Target, an SsgA family sporulation/cell division regulator from Streptomyces: MPITLEQATGARLLTADEQELAVPATLRYTSADPQSVHFVFPPWISLDGEEVTWRFARVLLEQGMQTPAVLGNVHVRPYGPSRTVVELRAEEGVAAVTFATSVLRRFLVSSLRVGD

Starting binder, a nanobody (VHH): QVQLQESGGGLVQAGGSLRLSCAASGSTSNILSIGWYRQAPGKEREFVATIIFAVRKKYADSVKGRFTISRDNAKNTVYLQMNSLKPEDTAVYYCAVATFDEGEPYTSRRYWGQGTQVTVSS

Folding the sequences together gives this model.
Amino acid sequence: MPITLEQATGARLLTADEQELAVPATLRYTSADPQSVHFVFPPWISLDGEEVTWRFARVLLEQGMQTPAVLGNVHVRPYGPSRTVVELRAEEGVAAVTFATSVLRRFLVSSLRVGD
Amino acid sequence: QVQLQESGGGLVQAGGSLRLSCAASGSTSNILSIGWYRQAPGKEREFVATIIFAVRKKYADSVKGRFTISRDNAKNTVYLQMNSLKPEDTAVYYCAVATFDEGEPYTSRRYWGQGTQVTVSS
Repeated sequence: MPITLEQATGARLLTADEQELAVPATLRYTSADPQSVHFVFPPWISLDGEEVTWRFARVLLEQGMQTPAVLGNVHVRPYGPSRTVVELRAEEGVAAVTFATSVLRRFLVSSLRVGD
Repeated sequence: QVQLQESGGGLVQAGGSLRLSCAASGSTSNILSIGWYRQAPGKEREFVATIIFAVRKKYADSVKGRFTISRDNAKNTVYLQMNSLKPEDTAVYYCAVATFDEGEPYTSRRYWGQGTQVTVSS
């Protein structure tokens, strides 16, 4: 039976006007997809009414919390002394969201107990 | 407060193309997603396409492969390129945005344009 870990957290979206916007997020990990993490944002953000999910490699998050790391269109790096930024890059622009590094660390530690 | 102005609608024969534009003005820094809905006579308004967080594009199944959403970030303008139009695409097309109020992270607001008519004749 797949086991799913979820951790609610507050995130901050970095907007084009150099502002930060508080956005709720859920950090999700499942034993059915052990090599990835899912950063999930509420359905009310999307016009189609569906959850907005950023799925990317767990190792990218682990590495990016220490030193800048890139895989495909996902960039992860430290953002000041206490936060980590995750960026998705596309033709139309960049979405960048920061998280408390301590929350990400706790999430990743907990995910080791769920996955193989 | 966000104001939306659509343009580019009109009458076109089946198989033809149109490009809709939506210009957003006002308080645009808190826009989380922008896109298009449409409403045919006697039907409910339905989702067509969206750009989320400036990076993720999604489309309704009925328009995939025929419609393309794009954005000009410098002008806060979003486009819907509609190719291979069919009579069933006839509708009023509405630009829509989802915004996020500062200090209320669990709610969003939707703003709608006035709509632009697209009529596809057979």

The site includes a target helix bearing Trp44 and Ile45, the following loop (Ser46, Leu47, Asp48) and neighboring strands. Binder Tyr37, Phe47, Thr50 and Ala96 gather around target Leu47. In CDR2, Phe53 and Val55 meet a hydrophobic target surface, while Lys57 and Lys58 form salt bridges with target Glu92 and Asp48, respectively. CDR3 covers target Trp44 and the strand from Leu21 to Pro24. Numbering is sequential along each chain and follows no antibody scheme. All structures and outcomes here are computed predictions, plausible but untested by experiment.

In round 1, p.Ala54Gly ranks lower than the starting design. Binder Ala54, in CDR2, only grazes target Glu92 and Gly93, and the glycine variant cannot be placed reliably on the target. Such faint contacts do not explain the result, although glycine may make the loop too flexible.

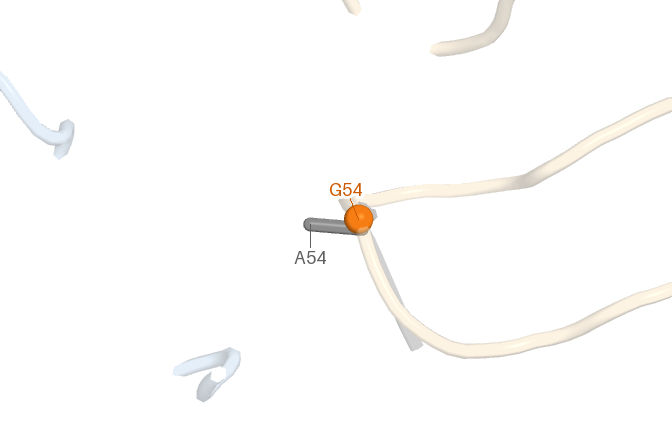
The p.Ala54Gly variant laid onto the earlier pose, with old side chains gray, new ones orange and target residues blue in close-ups, though no target residue is near enough to appear here. Dashes in these pictures mark polar contacts in a single prediction; only those that persist from model to model count as bonds in the text.

Round 2 introduces p.Thr50Ser + p.Pro105Lys, which is predicted to be strongly deleterious. Binder Thr50 in CDR2 rests against target Leu47, whereas Pro105 in CDR3 has no persistent partner. The variant has no well-defined binding mode. Losing a methyl group beside the leucine, losing proline's restraint on the loop, or both could be responsible.

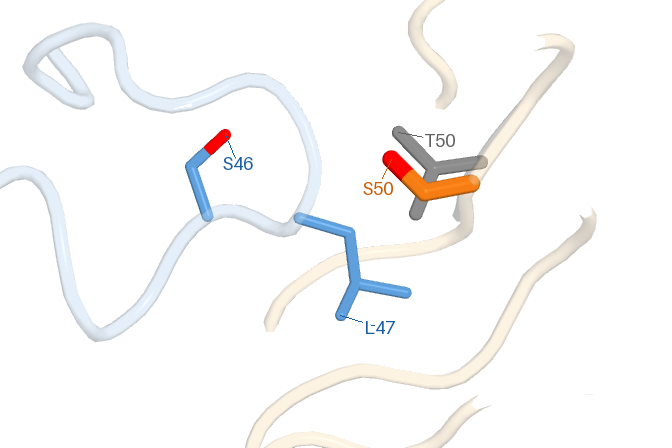
The p.Thr50Ser edit with target Ser46 and Leu47.

In round 3, p.Ser33Tyr + p.Tyr106Asn is computed to be highly unfavorable. Before the edits, CDR1 Ser33 hydrogen-bonds to the backbone of target Ile45, and CDR3 Tyr106 lies against target Pro24. Afterward, the binder's placement is uncertain. A ring may not fit where serine approaches the backbone, and asparagine offers less nonpolar surface than tyrosine, but these effects cannot be separated.

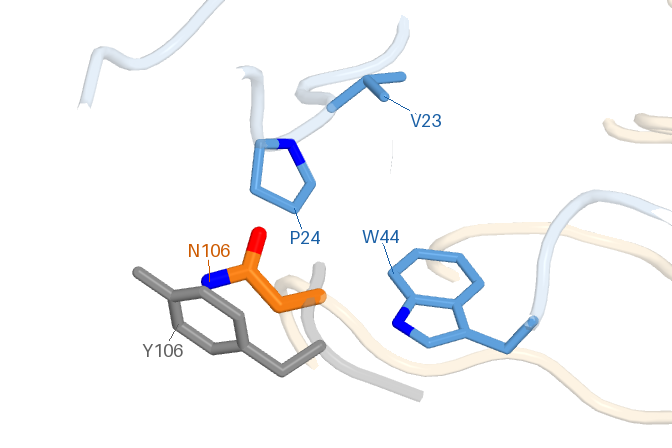
The p.Tyr106Asn edit, with the variant laid onto the earlier pose, beside target Val23, Pro24 and Trp44.

With p.Gly35Tyr, round 4 ranks far lower than the starting design. Binder Gly35, in CDR1, is just within reach of target Leu47, and the variant yields no dependable complex. The absence of a side chain here probably leaves room for the leucine that tyrosine would take away.

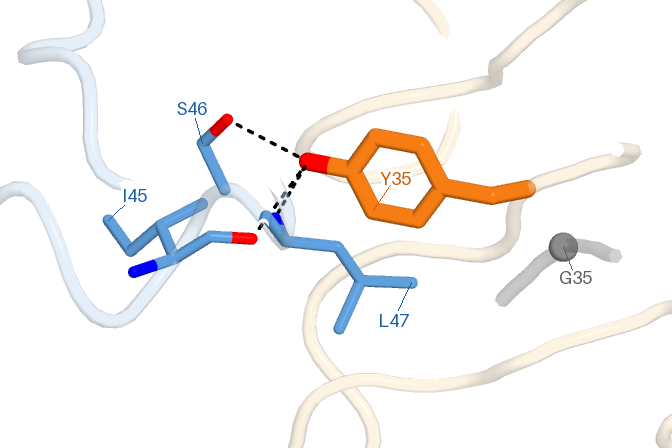
The p.Gly35Tyr edit with target Ile45, Ser46 and Leu47.

Round 5 tests p.Ala98Leu, which is predicted to be beneficial and becomes the current lead. In CDR3, Ala98 only brushes target Trp44, Ile45 and Leu47, whereas Leu98 sits against Ile45, Ser46 and Leu47. The longer hydrophobic side chain plausibly fills unused space. Binder Ser33 also gains a hydrogen bond to the target Leu47 backbone, and binder Ile52 reaches target Ile45. The gain comes despite binder Arg110 losing its backbone hydrogen bond to target Ser46 and its packing against Leu47.

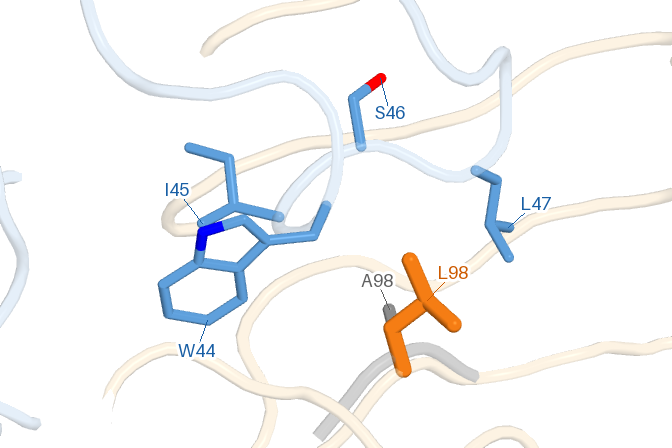
The p.Ala98Leu edit among target Trp44, Ile45, Ser46 and Leu47.

In round 6, p.Ala96Met gives a much lower predicted affinity than the current lead. Binder Ala96, at the base of CDR3, already touches target Leu47, and no reliable arrangement emerges with methionine. The position seems to have room for a methyl group but not for a long side chain, even a hydrophobic one.

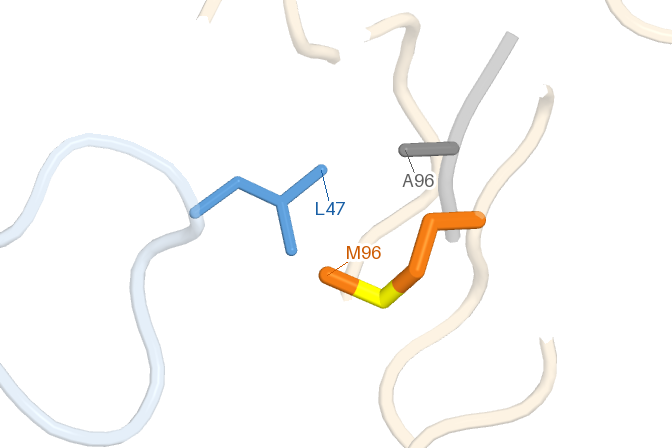
The p.Ala96Met edit beside target Leu47.

The round 7 pair, p.Ser29Tyr + p.Leu98Phe, is computed to be strongly unfavorable. In the current lead, CDR1 Ser29 hydrogen-bonds to target Gln19, and binder Leu98 contacts target Ile45 through Leu47. The variant's position is unresolved. Loss of the serine bond or a poor fit of the rigid phenyl ring could contribute, and neither edit can be blamed individually.

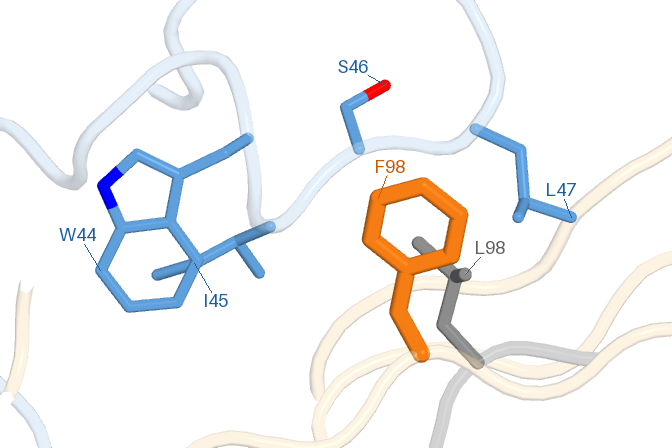
The p.Leu98Phe edit with target Trp44 through Leu47.

In round 8, p.Arg56Thr ranks far higher and joins Leu98 in the current lead. Just before the edit, CDR2 Arg56 makes only marginal contact with target Val52 and Thr53. Threonine nestles against target Val52 and hydrogen-bonds to target Trp54. Its short, branched side chain, offering both a methyl and a hydroxyl, appears to suit this strand better than a long, flexible, charged one.

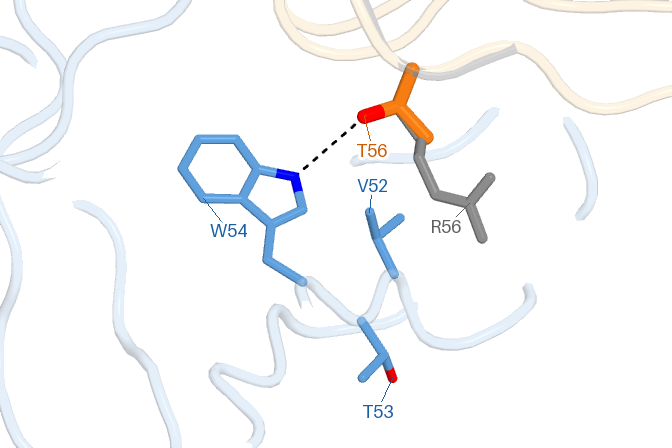
The p.Arg56Thr edit alongside target Val52, Thr53 and Trp54.

Round 9 brings p.Val55Met, predicted to be strongly deleterious. CDR2 Val55 fits against target Leu88, Ala90, Val94 and Ala95, of which methionine retains only the alanines. The binder shifts, and its framework Arg71 loses a hydrogen bond to the backbone of target Glu92. Since both side chains are nonpolar, this patch probably prefers valine for its compact shape.

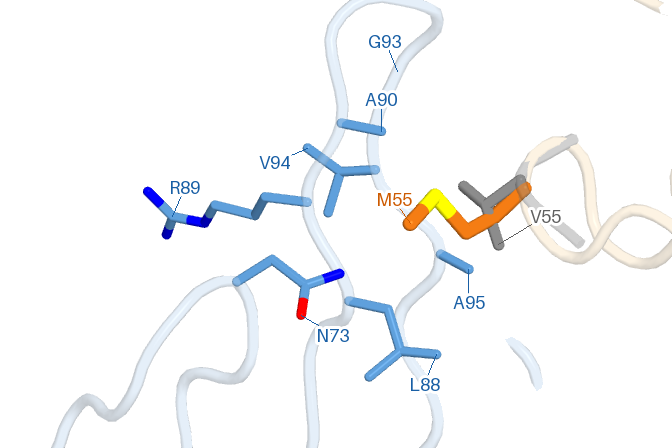
The p.Val55Met edit with surrounding target residues, including Leu88, Ala90, Val94 and Ala95.

Round 10 applies p.Gly35Tyr to the current lead, and the result ranks far lower. As in round 4, binder Gly35 lies at the edge of contact with target Leu47, and the tyrosine variant cannot be positioned with confidence. Binder Leu98 and Thr56 apparently do not relieve the suspected crowding.

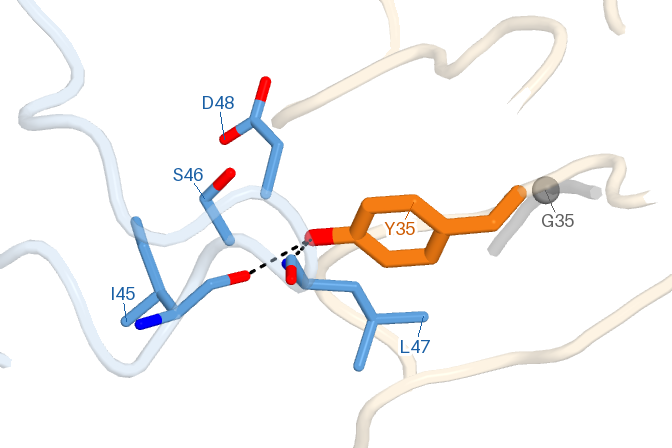
The p.Gly35Tyr edit with target Ile45, Ser46, Leu47 and Asp48.

For p.Lys57Met in round 11, predicted affinity is much lower. CDR2 Lys57 forms a salt bridge with target Glu92, while methionine finds no lasting partner. The binder moves, separating its Leu32 from target Trp44 and breaking the bonds from its Ser33 to the target Ile45 and Leu47 backbone. Methionine keeps much of lysine's length, so the charge likely helps hold the whole binder in register.

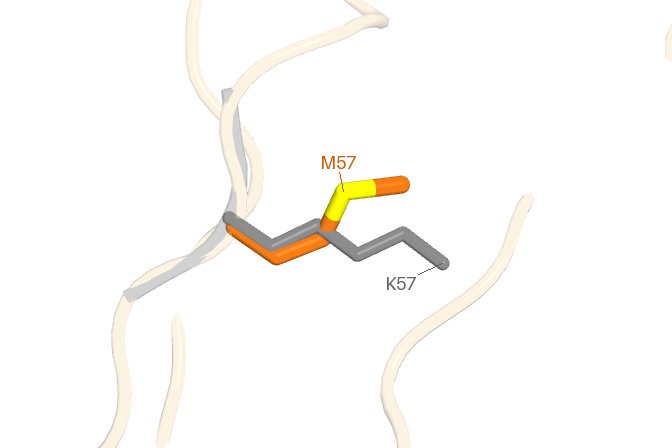
The p.Lys57Met edit, with the old binder laid onto the new pose and no target residue close enough to draw.

In round 12, p.Ser33Ile + p.Arg110His is computed to be highly unfavorable. Binder Ile33 still touches target Ile45 and Leu47 but has no hydroxyl to bond to their backbone. In CDR3, His110 gives up arginine's slight contact with target Leu47. Binder Leu32 trades target Trp44 and Ile45 for Leu13, and binder Ile52 loses Ile45, while binder Tyr37 and Phe100 gain contact with target Leu47 and Ile45, respectively. Nonpolar contact may be a poor substitute for the serine's hydrogen bonds, though the histidine could also contribute.

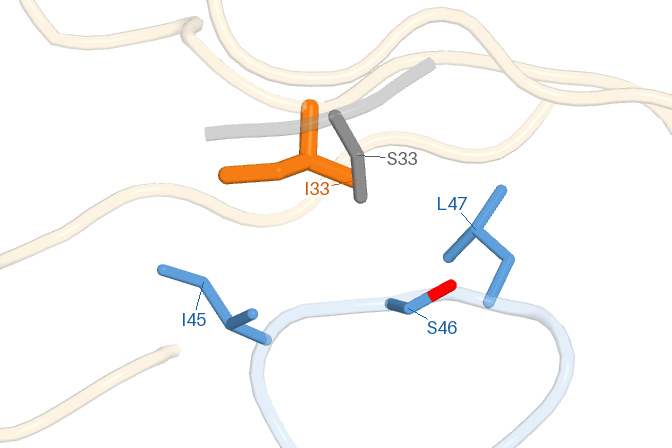
The p.Ser33Ile edit with target Ile45, Ser46 and Leu47.

Round 13 combines p.Ser33Asp + p.Thr107Gln and ranks far lower than the current lead. Binder Asp33 contacts target Ser46 and Leu47, keeping the backbone hydrogen bond to Leu47 but not to Ile45. CDR3 Gln107 loses threonine's glancing contact with target Trp44. Binder Tyr37 gains packing, but Leu32, Ile52 and Arg71 of the binder lose interactions. A charge may be costly to bury here, and a carboxylate cannot donate a hydrogen bond as serine does, although the aspartate is not tested alone.

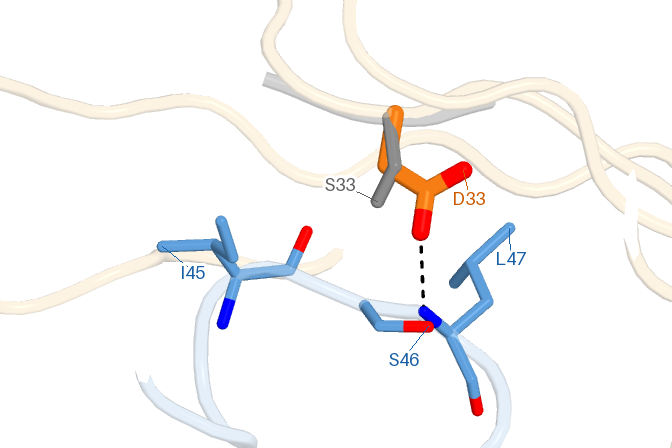
The p.Ser33Asp edit with target Ile45, Ser46 and Leu47.

In round 14, p.Phe100Tyr + p.Tyr106Pro is computed to be favorable, and both CDR3 edits pass into the current lead. Binder Tyr100 preserves the ring's contacts with target Leu21, Ala22 and Trp44 and adds a hydrogen bond to the Ala22 backbone. Binder Pro106 stays against target Trp44 but gives up target Pro24. The added bond and a stiffer loop are both plausible contributors, so the credit belongs to the pair.

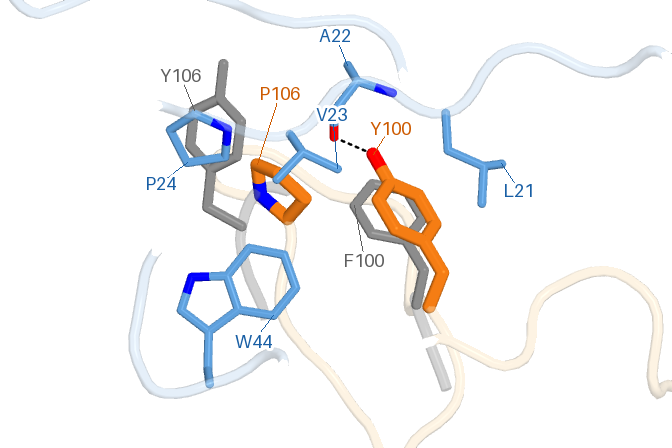
The p.Phe100Tyr + p.Tyr106Pro edits with target Leu21 through Pro24 and Trp44.

The round 15 edit, p.Phe53Leu, is predicted to be neutral and is not retained. CDR2 Phe53 lies among target Leu13, Phe41, Ile45 and Trp54, and leucine reaches all but Phe41. Binder Val55 picks up target Leu88 and binder Tyr100 picks up target Val23, while the bond from binder Arg71 to the target Glu92 backbone disappears. Hydrophobic bulk appears to matter more here than aromaticity.

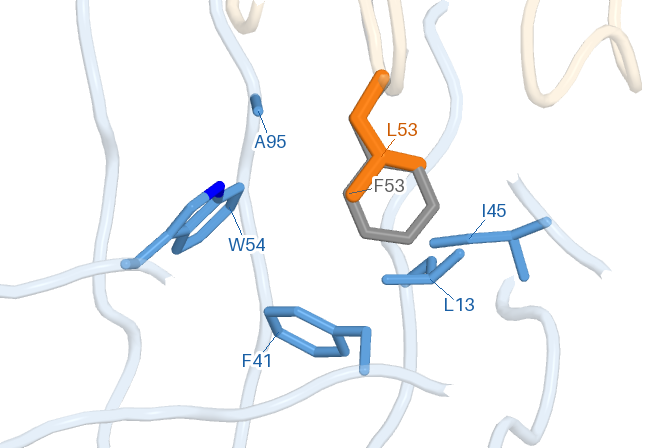
The p.Phe53Leu edit among target Leu13, Phe41, Ile45, Trp54 and Ala95.

In round 16, p.Ala96Arg + p.Pro106Val lowers predicted affinity sharply. Binder Ala96 and Pro106 contact target Leu47 and Trp44, respectively, and the variant has no trustworthy placement. A long, charged side chain probably fits poorly beside the leucine, consistent with the crowding inferred in round 6. Replacing the proline may add to the penalty.

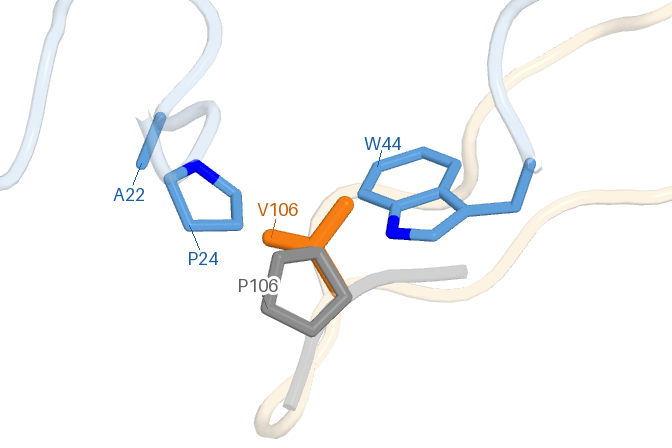
The p.Pro106Val edit, with the variant laid onto the earlier pose, near target Ala22, Pro24 and Trp44.

Round 17 tests p.Leu98Tyr, which ranks about level with the current lead and does not replace it. Binder Tyr98 keeps the contacts with target Ile45, Ser46 and Leu47 and extends to Trp44. However, binder Tyr100 loses target Trp44 and binder Ile52 loses target Ile45, so gains and losses may cancel. A ring can thus be accommodated at position 98, which casts suspicion on p.Ser29Tyr in round 7 without proving it responsible.

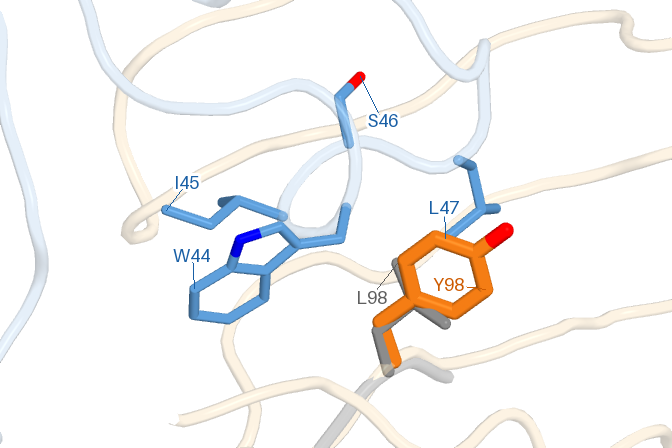
The p.Leu98Tyr edit with target Trp44 through Leu47.

The best design overall is the round 14 lead, which carries p.Arg56Thr + p.Ala98Leu + p.Phe100Tyr + p.Tyr106Pro. It ranks far higher than the starting design, and its interface is predicted with confidence.

Its sequence is: QVQLQESGGGLVQAGGSLRLSCAASGSTSNILSIGWYRQAPGKEREFVATIIFAVTKKYADSVKGRFTISRDNAKNTVYLQMNSLKPEDTAVYYCAVLTYDEGEPPTSRRYWGQGTQVTVSS

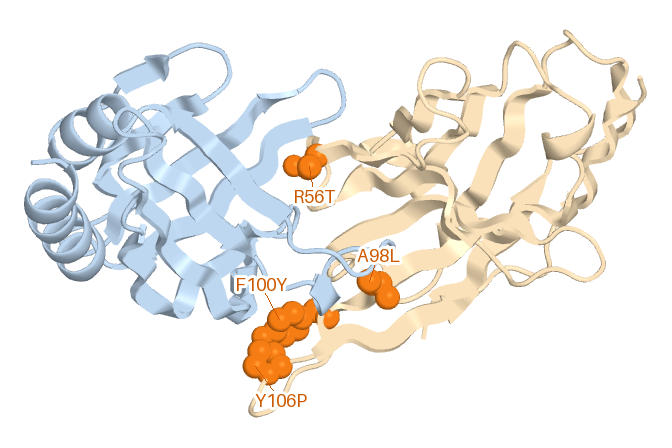
The whole final complex, with the target pale blue, the binder pale orange and side chains that differ from the start as orange spheres.

The predictions favor a binder that encloses target Leu47 without crowding it. Binder Tyr37, Phe47 and Thr50 line this space, Gly35 and Ala96 stay small, and position 98 takes a larger side chain, with leucine and tyrosine ranking alike. Nearby, the small hydroxyl of binder Ser33 bonds to the target backbone. Around target Trp44 and Ala22, binder Tyr100 and Pro106 are favored as a pair.

In CDR2, the predictions favor a sizable hydrophobic residue at 53, compact valine at 55 and threonine at 56, facing target Val52 and Trp54. A positive charge at binder position 57 complements target Glu92, and the unedited binder Lys58 does the same for target Asp48. The changes to avoid, on computed evidence, are bulky side chains at binder positions 35 and 96, methionine at 55 and loss of the charge at 57. Replacing binder Ser33, Ser29 or Thr50 also appears risky, although that evidence comes only from paired edits.